# Fitting an antibody Fv to an exposed strand on a DUF2188 protein

An exposed β-strand offers a binder backbone groups for hydrogen bonding, but its side chains decide what can approach. On this DUF2188 domain-containing protein from Microlunatus soli, the strand mixes greasy and acidic residues, with arginines and further acids nearby. A binder has to cover the nonpolar surface without stranding those charges.

Target sequence: MAGRKFHVTQAGQRWQIEVDGVMISEHDTQTGAVSLARQRAQAEVPSEVLVHGADGQIYDTASYSGDRFGHSHSQQPGPNEARRCQG

Starting Fv: VH: QVQLVQSGAEVKKPGASVKLSCKASGFSIRYHILSWVRQAPGQGLEWMGEINAANGDTNYAQKFQGRVTITADTSTSTAYMELSSLRSEDTAVYYCARGVLVIDDDDPDNPRIYIASWGQGTLVTVSS VL: DIQMTQSPSSLSASVGDKVTITCHASQGISGALAWYQQKPGKAPKPLIYAADRLKSGVPSRFSGGGSGADYTLTISSLQPEDFATYYCQQSYNPPHTFGQGTKVEIK

Here is the predicted structure of the unmutated complex.
């Protein structure tokens, strides 16, 4: 099942949340847009938040699975890999 | 293409009810505030009410409270407006409308809304 | 309910004229104001939102301004396609009331 994707993009001096290429909200800061996008994504798992820079490239993603041990950020390799929750 | 396609014209007698539909294509209504706005012949625009399609929360203008019901079905991407106890002054074109939130971080509890998309309108005529 | 009063109710103007339409709210609305254009037989379309932000695709001759309870829509050089009725709408508190409209007619 494909997860819902929330894109945070810059539009001039403001930011927007888009779903399927359609703007659903406009925000005066990137932080505000990311915060609301994460809130909506967490309520509608599986989902992702994809944050675009001014050049249009995605520079941050968060994935939400609804798993008790699910993560919203990149996995880091380390000594406790046997305890890691994989996405 | 973002579109709101409304049901066809209706002719009703006083005291009847009407239920209008508004089907979205090109977007999911789940992420929007949907509103209904009417316009009587030769008159201005009149806001009737709105629904948050994600949770079903509604606001109605007091004038219509008790007579209007706005609903949404996210599985069919369709909003509905039902108006009961119709009178001749309810003769109007009824528009459905897609609202977009505009949020400032320093006042996040008071978002602004503007209507980004309008349906084509549905004429409801109430006559004896 | 917040009452929205537009002035003037109608005006006649020539192509190239500067046109200013005002919208007065019965209380402060903190810039929660949008402007729409409507032509006969058509649904309205958005022009300005958040008092002064131009909707994408709307010509730059349209501008909005104001604060508190008093707002304006300006068309800097009227074009033939601008003859229409214009409405303001507040979204500060439900019901999200419209002004009564301003009809802009060709002279």
């Amino acid at each position: 099942m494909a997860g819902r994707k929330f894109h945070v993009t810059q539009a001039g001096q403001r930011w927007q949340i888009e779903v399927d290429g359609v703007m659903i909200s406009e925000h005066d800061t990137q932080t505000g847009a990311v915060s609301l996008a994460r809130q909506r994504a967490q309520a509608e798992v599986p989902s992702e938040v994809l944050v675009h820079g001014a050049d249009g490239q995605i520079y941050d993603t968060a994935s939400y699975s609804g798993d008790r041990f699910g993560h919203s950020h990149s996995q880091q390799p380390g000594p406790n890999e046997a305890r890691r929750c994989q996405g | 293409q973002v579109q709101l396609v409304q049901s066809g014209a209706e002719v009703k007698k006083p005291g009847a009810s009407v239920k209008l539909s508004c089907k979205a294509s090109g977007f999911s209504i789940r992420y929007h505030i949907l509103s209904w706005v009417r316009q009587a012949p030769g008159q201005g625009l009149e806001w009737m009410g709105e629904i948050n399609a994600a949770n079903g929360d509604t606001n109605y203008a007091q004038k219509f409270q008790g007579r209007v019901t706005i609903t949404a079905d996210t599985s069919t991407s369709t909003a509905y407006m039902e108006l009961s106890s119709l009178r001749s002054e309810d003769t109007a074109v009824y528009y459905c409308a897609r609202g977009v939130l505009v949020i400032d971080d320093d006042d996040p509890d008071n978002p602004r809304i503007y209507i980004a998309s309008w349906g084509q309108g549905t004429l409801v005529t109430v006559s004896s | 309910d917040i009452q929205m009063t537009q002035s003037p109710s109608s005006l006649s103007a020539s192509v190239g004229d500067k046109v200013t339409i005002t919208c007065h709210a019965s209380q402060g609305i903190s810039g929660a104001l949008a402007w729409y254009q409507q032509k006969p037989g058509k649904a309205p379309k958005p022009l300005i939102y958040a008092a002064d932000r131009l909707k994408s695709g709307v010509p730059s001759r349209f501008s909005g301004g104001g604060s508190g309870a008093d707002y304006t829509l300006t068309i800097s050089s009227l074009q033939p396609e601008d003859f229409a009725t214009y409405y303001c709408q507040q979204s500060y508190n439900p019901p999200h009331t419209f002004g009564q409209g301003t009809k802009v007619e060709i002279k």

All structures and effects on binding described here were computed, and none was measured. Numbering runs sequentially along each chain rather than by an antibody scheme. Binder residues are marked VH or VL, and unmarked residues belong to the target.

In the starting model, VH Leu101 and VH Ile103 of CDR-H3 paired their backbones with Glu26 and Asp28. CDR-H1 lay over a patch formed by Phe6, Val19 and Ile24, bordered by Arg4 and Glu44. Each variant was built on the working design, the best found up to that point, and compared with it.

## VH Y31F and V102L

With VH Y31F in CDR-H1 and V102L in CDR-H3, predicted affinity was lower. VH Tyr31 had covered the nonpolar patch while hydrogen bonding to Arg4 and Glu44. Phenylalanine kept the coverage and gained a backbone hydrogen bond to Arg40, but gave up the tyrosine's polar links. VH Leu102 pressed against Glu26, which valine had only grazed. Either change could have been responsible, and neither was kept.

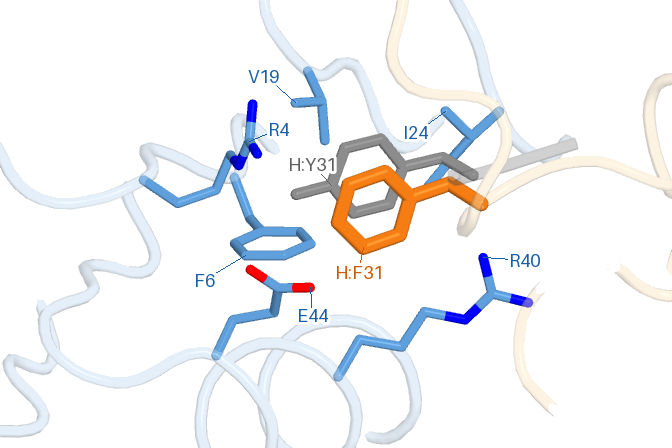
VH Y31F, with the old side chain in gray and the new in orange, among target residues in blue that include Arg4, Phe6, Ile24 and Glu44. These views use one predicted model apiece and draw its polar contacts as dashes; the text goes by what most predictions agree on, which may be fewer bonds.

## VL R53V

VL R53V, in CDR-L2, left predicted binding about the same. The arginine had formed a salt bridge with Glu26 while lying against the similarly charged Arg14. Valine still touched Arg14 but removed both attraction and repulsion, which may have cancelled. VL Arg53 stayed.

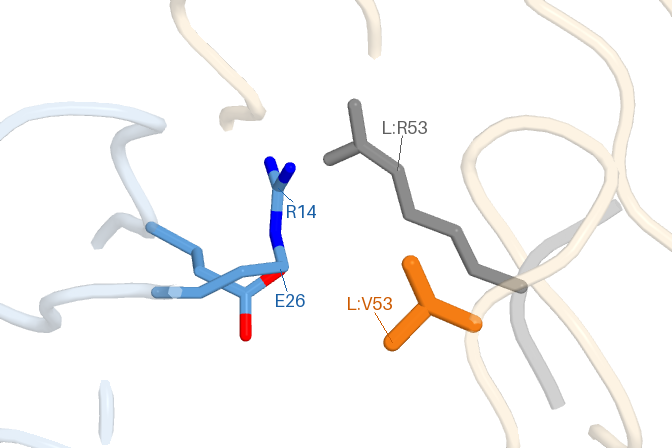
VL R53V beside target Arg14 and Glu26.

## VH H32Y

The modelled interaction was essentially unchanged by VH H32Y in CDR-H1. Histidine had rested on Ile24, and tyrosine also reached Met23, hydrogen bonding to its backbone. However, VH Arg98 lost its own bond to that backbone, so one partner seems simply to have replaced another. The histidine was retained.

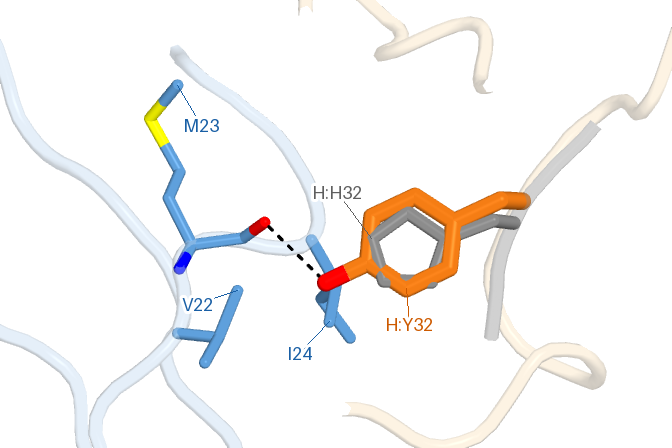
VH H32Y near target Val22, Met23 and Ile24.

## VH R98Y

VH R98Y, at the base of CDR-H3, made no clear difference to predicted affinity. The hydrogen bond to the Met23 backbone gave way to nonpolar contact with Val22, and the binder shifted on the target. VH Leu101 gained backbone pairing with Ile24, while VL Arg53 lost its bridge to Glu26. This apparently even trade was not adopted.

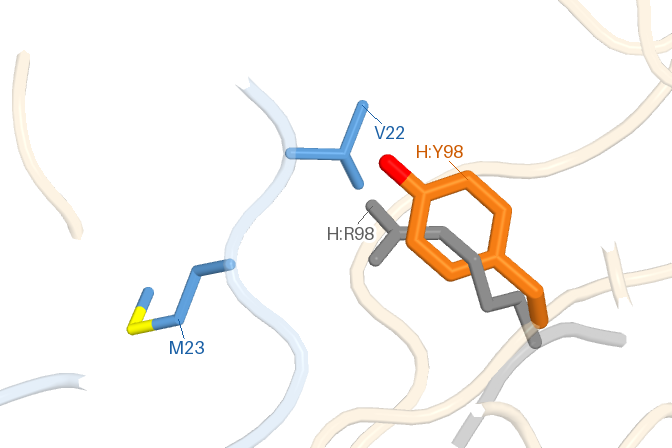
VH R98Y next to target Val22 and Met23.

## VH V102N

The VH V102N variant was predicted to bind more weakly. Asparagine hydrogen bonded to Glu26, where valine had made only glancing contact, but the VH Arg98 bond to Met23 disappeared. Valine's branched side chain favors an extended backbone, so it may have helped to shape this stretch of CDR-H3 for strand pairing. It remained in place.

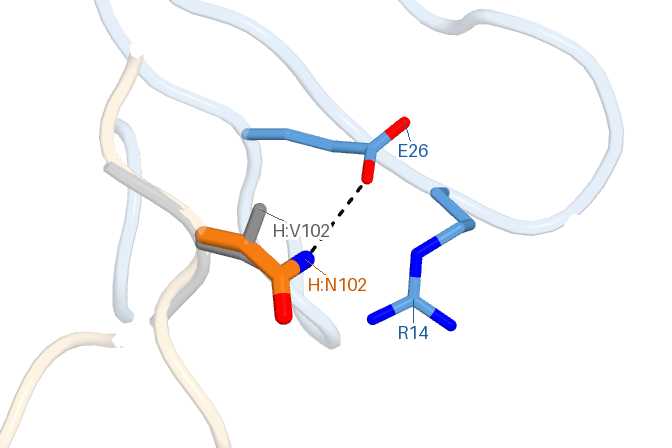
VH V102N with target Arg14 and Glu26.

## VH R30G and H32K

Together, the CDR-H1 changes VH R30G and H32K were predicted to destabilize the complex. Glycine lost the arginine's salt bridge with Glu44 and offered no lasting contact in return. Lysine lay across Val22 as well as Ile24, bringing a charge near nonpolar surface, and the VL Arg53 bridge to Glu26 also broke. The separate costs could not be told apart, and both changes were dropped.

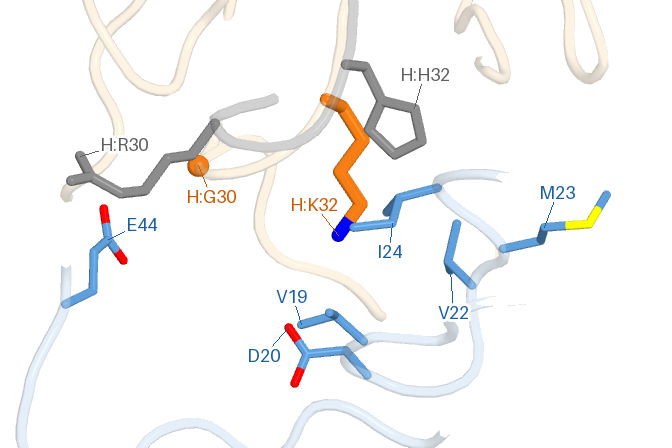
VH R30G and H32K near target Val22, Ile24 and Glu44.

## VH Y31N

VH Y31N made the Fv more likely to bind, by the model. Asparagine kept contact with Phe6 and Ile24 and a hydrogen bond to Glu44, while releasing Arg4 and Val19. In CDR-H3, VH Val100 met Ser25 and VH Leu101 paired with the Ile24 backbone. The smaller residue may have let the Fv settle along the strand, although those contacts had also appeared in variants with no predicted gain. This became the working design.

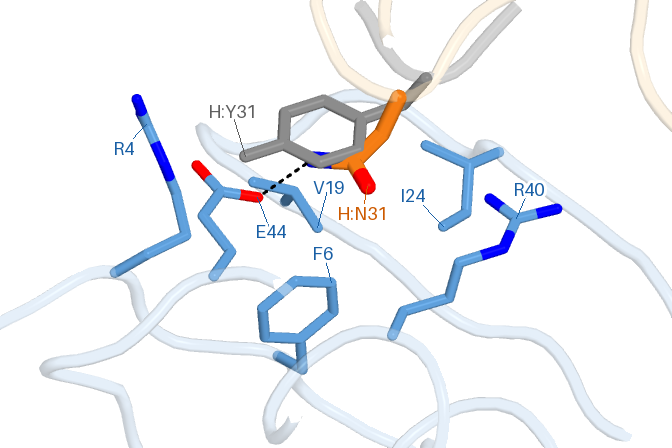
VH Y31N among target Arg4, Phe6, Val19, Ile24, Arg40 and Glu44.

## VH V102H

Predicted affinity fell sharply with VH V102H. Histidine leaned on Glu26 and hydrogen bonded to it, whereas valine had only brushed Glu26 and Arg14. Meanwhile VH Asn31 lost its bond to Glu44, and VH Asp104 lost a salt bridge it had formed with Arg14 in the working design. As with asparagine, a direct bond to Glu26 seems not to have repaid the disturbance elsewhere, so valine was kept.

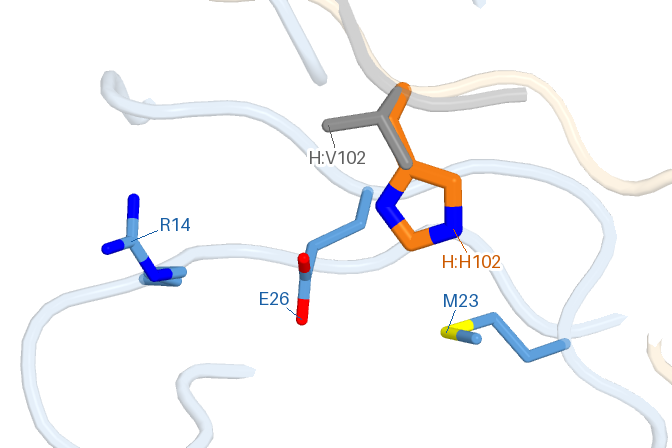
VH V102H beside target Arg14, Met23 and Glu26.

## VH R30S

The modelled interaction got stronger with VH R30S. The long arginine had formed a salt bridge with Glu44, while serine hydrogen bonded to both Glu44 and Arg4. Nearby VH Ser28 also picked up Arg4. A hydroxyl can both donate and accept hydrogen bonds, which plausibly suited these opposite charges and was something the earlier glycine lacked. Serine was carried forward.

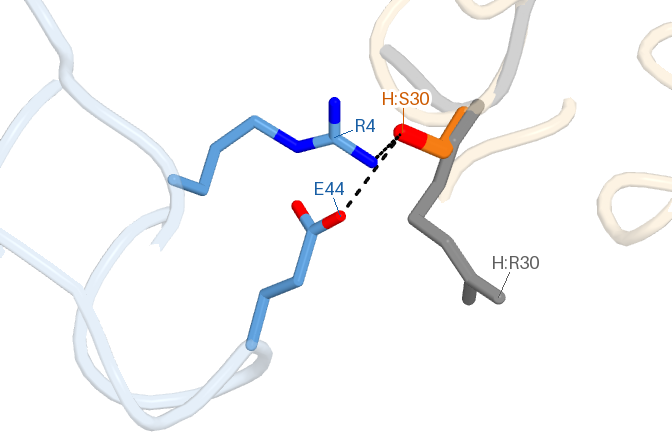
VH R30S with target Arg4 and Glu44.

## VH N52D

VH N52D, in CDR-H2, was about neutral for predicted binding. Asparagine had no consistent contact with the target, and aspartate only skimmed Arg40. The charges were complementary, but no salt bridge formed, and the change was set aside.

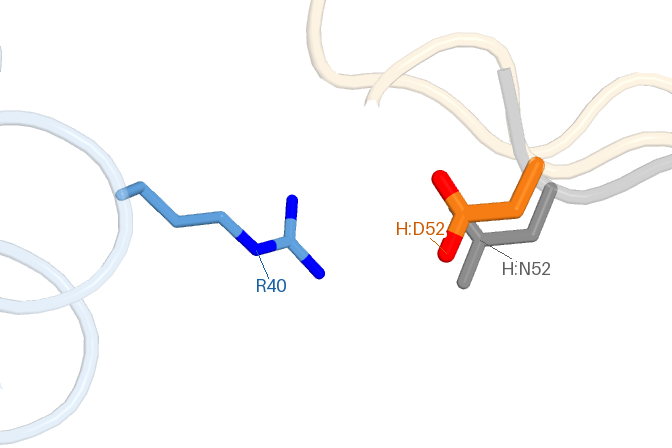
VH N52D near target Arg40.

## VH D104S

Predicted affinity held steady with VH D104S in CDR-H3. Serine gave up the salt bridge to Arg14 but also removed a negative charge from beside Asp28, which then formed a bridge with VL Arg53. VH Asp105 exchanged its side-chain contacts with Thr29 for contact with Asp28. Gains and losses seem to have balanced, and the working design stood.

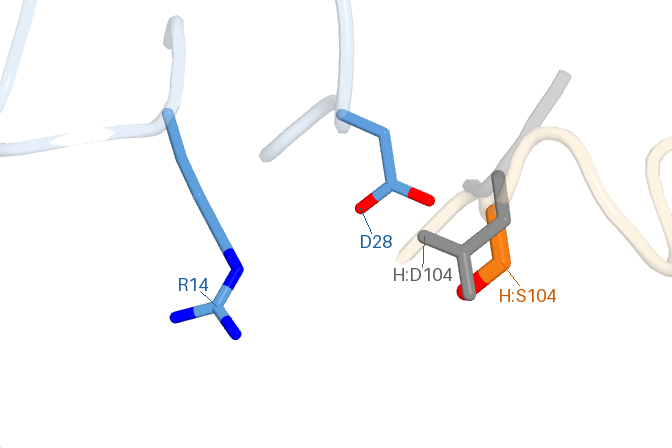
VH D104S with target Arg14 and Asp28.

## VH N31P and D104M

The variant combining VH N31P and D104M was predicted to bind more tightly. Proline lost asparagine's contacts with Phe6 and Glu44, but sat against Val19 and Ile24 and kept a backbone hydrogen bond to Arg40. Its compact ring suited nonpolar surface and may have stiffened CDR-H1.

Methionine made little contact with Asp28. Like serine, it removed both the repulsion there and the bridge to Arg14, and VL Arg53 again reached Asp28. The neutral serine result hints that proline mattered more, but neither change was tested alone. Both entered the working design.

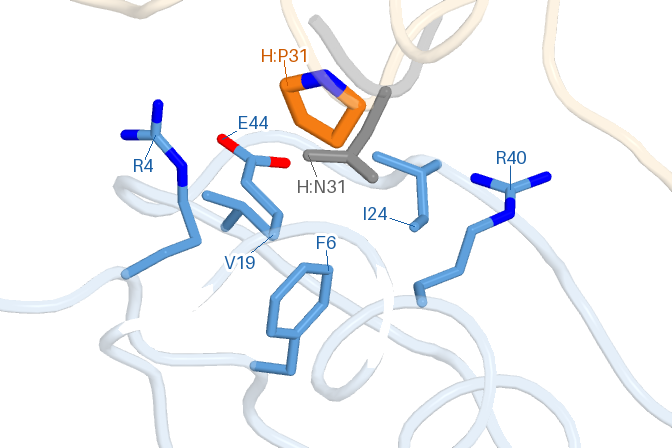
VH N31P near target Phe6, Val19, Ile24, Arg40 and Glu44.

## VH A54V

By the model, VH A54V in CDR-H2 left the Fv about as likely to bind as before. Valine reached Glu44, which alanine had not steadily touched, but a nonpolar group probably had little to gain beside a carboxylate. Alanine stayed.

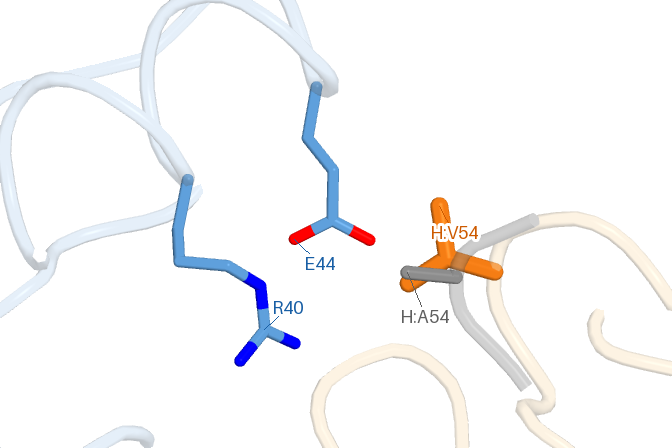
VH A54V beside target Arg40 and Glu44.

## VH I103V

Shortening a CDR-H3 side chain with VH I103V had no appreciable effect on the modelled interaction. Both residues paired with the backbones of Glu26 and Asp28 and lay against His27, suggesting that isoleucine's extra carbon added little. The change was not taken up.

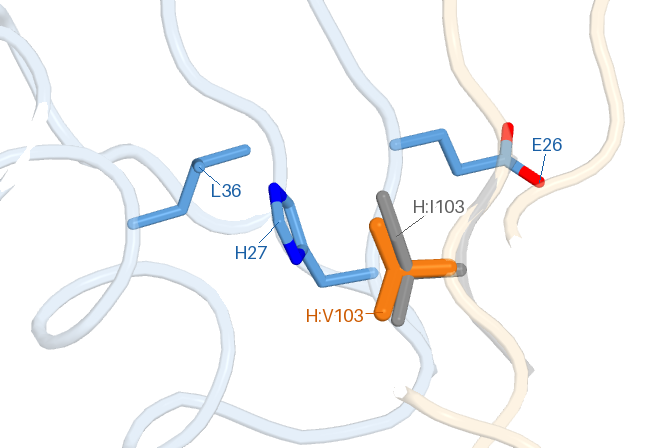
VH I103V near target Glu26, His27 and Leu36.

## VL S30N

VL S30N, in CDR-L1, neither raised nor lowered predicted affinity to any clear degree. Serine and asparagine alike made no sustained contact with the target, and serine was retained.

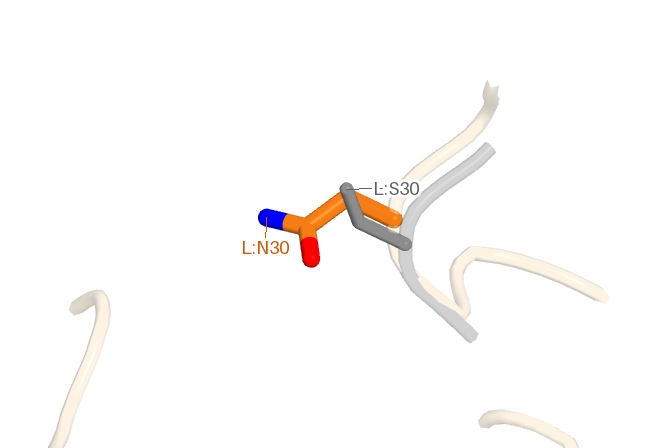
VL S30N, with no target residue close enough to be drawn.

## The resulting design

The best design overall carried VH R30S, Y31P (by way of asparagine) and D104M. Its predicted affinity was far higher than that of the starting Fv, and its interface was modelled with confidence.

Final Fv: VH: QVQLVQSGAEVKKPGASVKLSCKASGFSISPHILSWVRQAPGQGLEWMGEINAANGDTNYAQKFQGRVTITADTSTSTAYMELSSLRSEDTAVYYCARGVLVIMDDDPDNPRIYIASWGQGTLVTVSS VL: DIQMTQSPSSLSASVGDKVTITCHASQGISGALAWYQQKPGKAPKPLIYAADRLKSGVPSRFSGGGSGADYTLTISSLQPEDFATYYCQQSYNPPHTFGQGTKVEIK

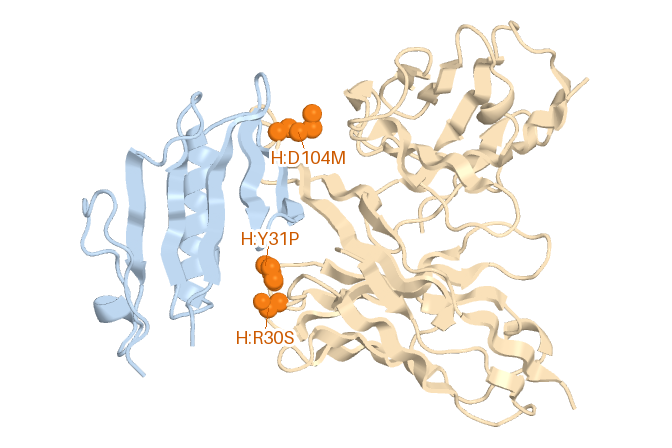
The whole final complex, with the target in pale blue, the binder in pale orange and side chains that differ from the start as orange spheres.

## What this target wants from a binder

The predictions favor an extended CDR-H3 in which VH Leu101 and VH Ile103 pair with the backbone at Ile24, Glu26 and Asp28. Isoleucine or valine served at VH 103, while VH 102 did best as valine. Around this core, VH Val2 and VH Phe27 covered Val22, VH Arg98 bonded to the Met23 backbone, and VL Tyr49 and VL Arg53 engaged Glu26.

In CDR-H1, they favor small hydroxyl residues at VH 28 and 30 to meet Arg4, with the latter also reaching Glu44, and a compact residue at VH 31 over Ile24. An uncharged residue was acceptable at VH 104, beside Asp28.

The models argue against placing asparagine or histidine at VH 102 to reach Glu26, and give no reason to prefer an aromatic ring at VH 31. Light contacts added from CDR-H2 brought no predicted benefit, and a new hydrogen bond was a poor guide when existing ones were lost alongside it.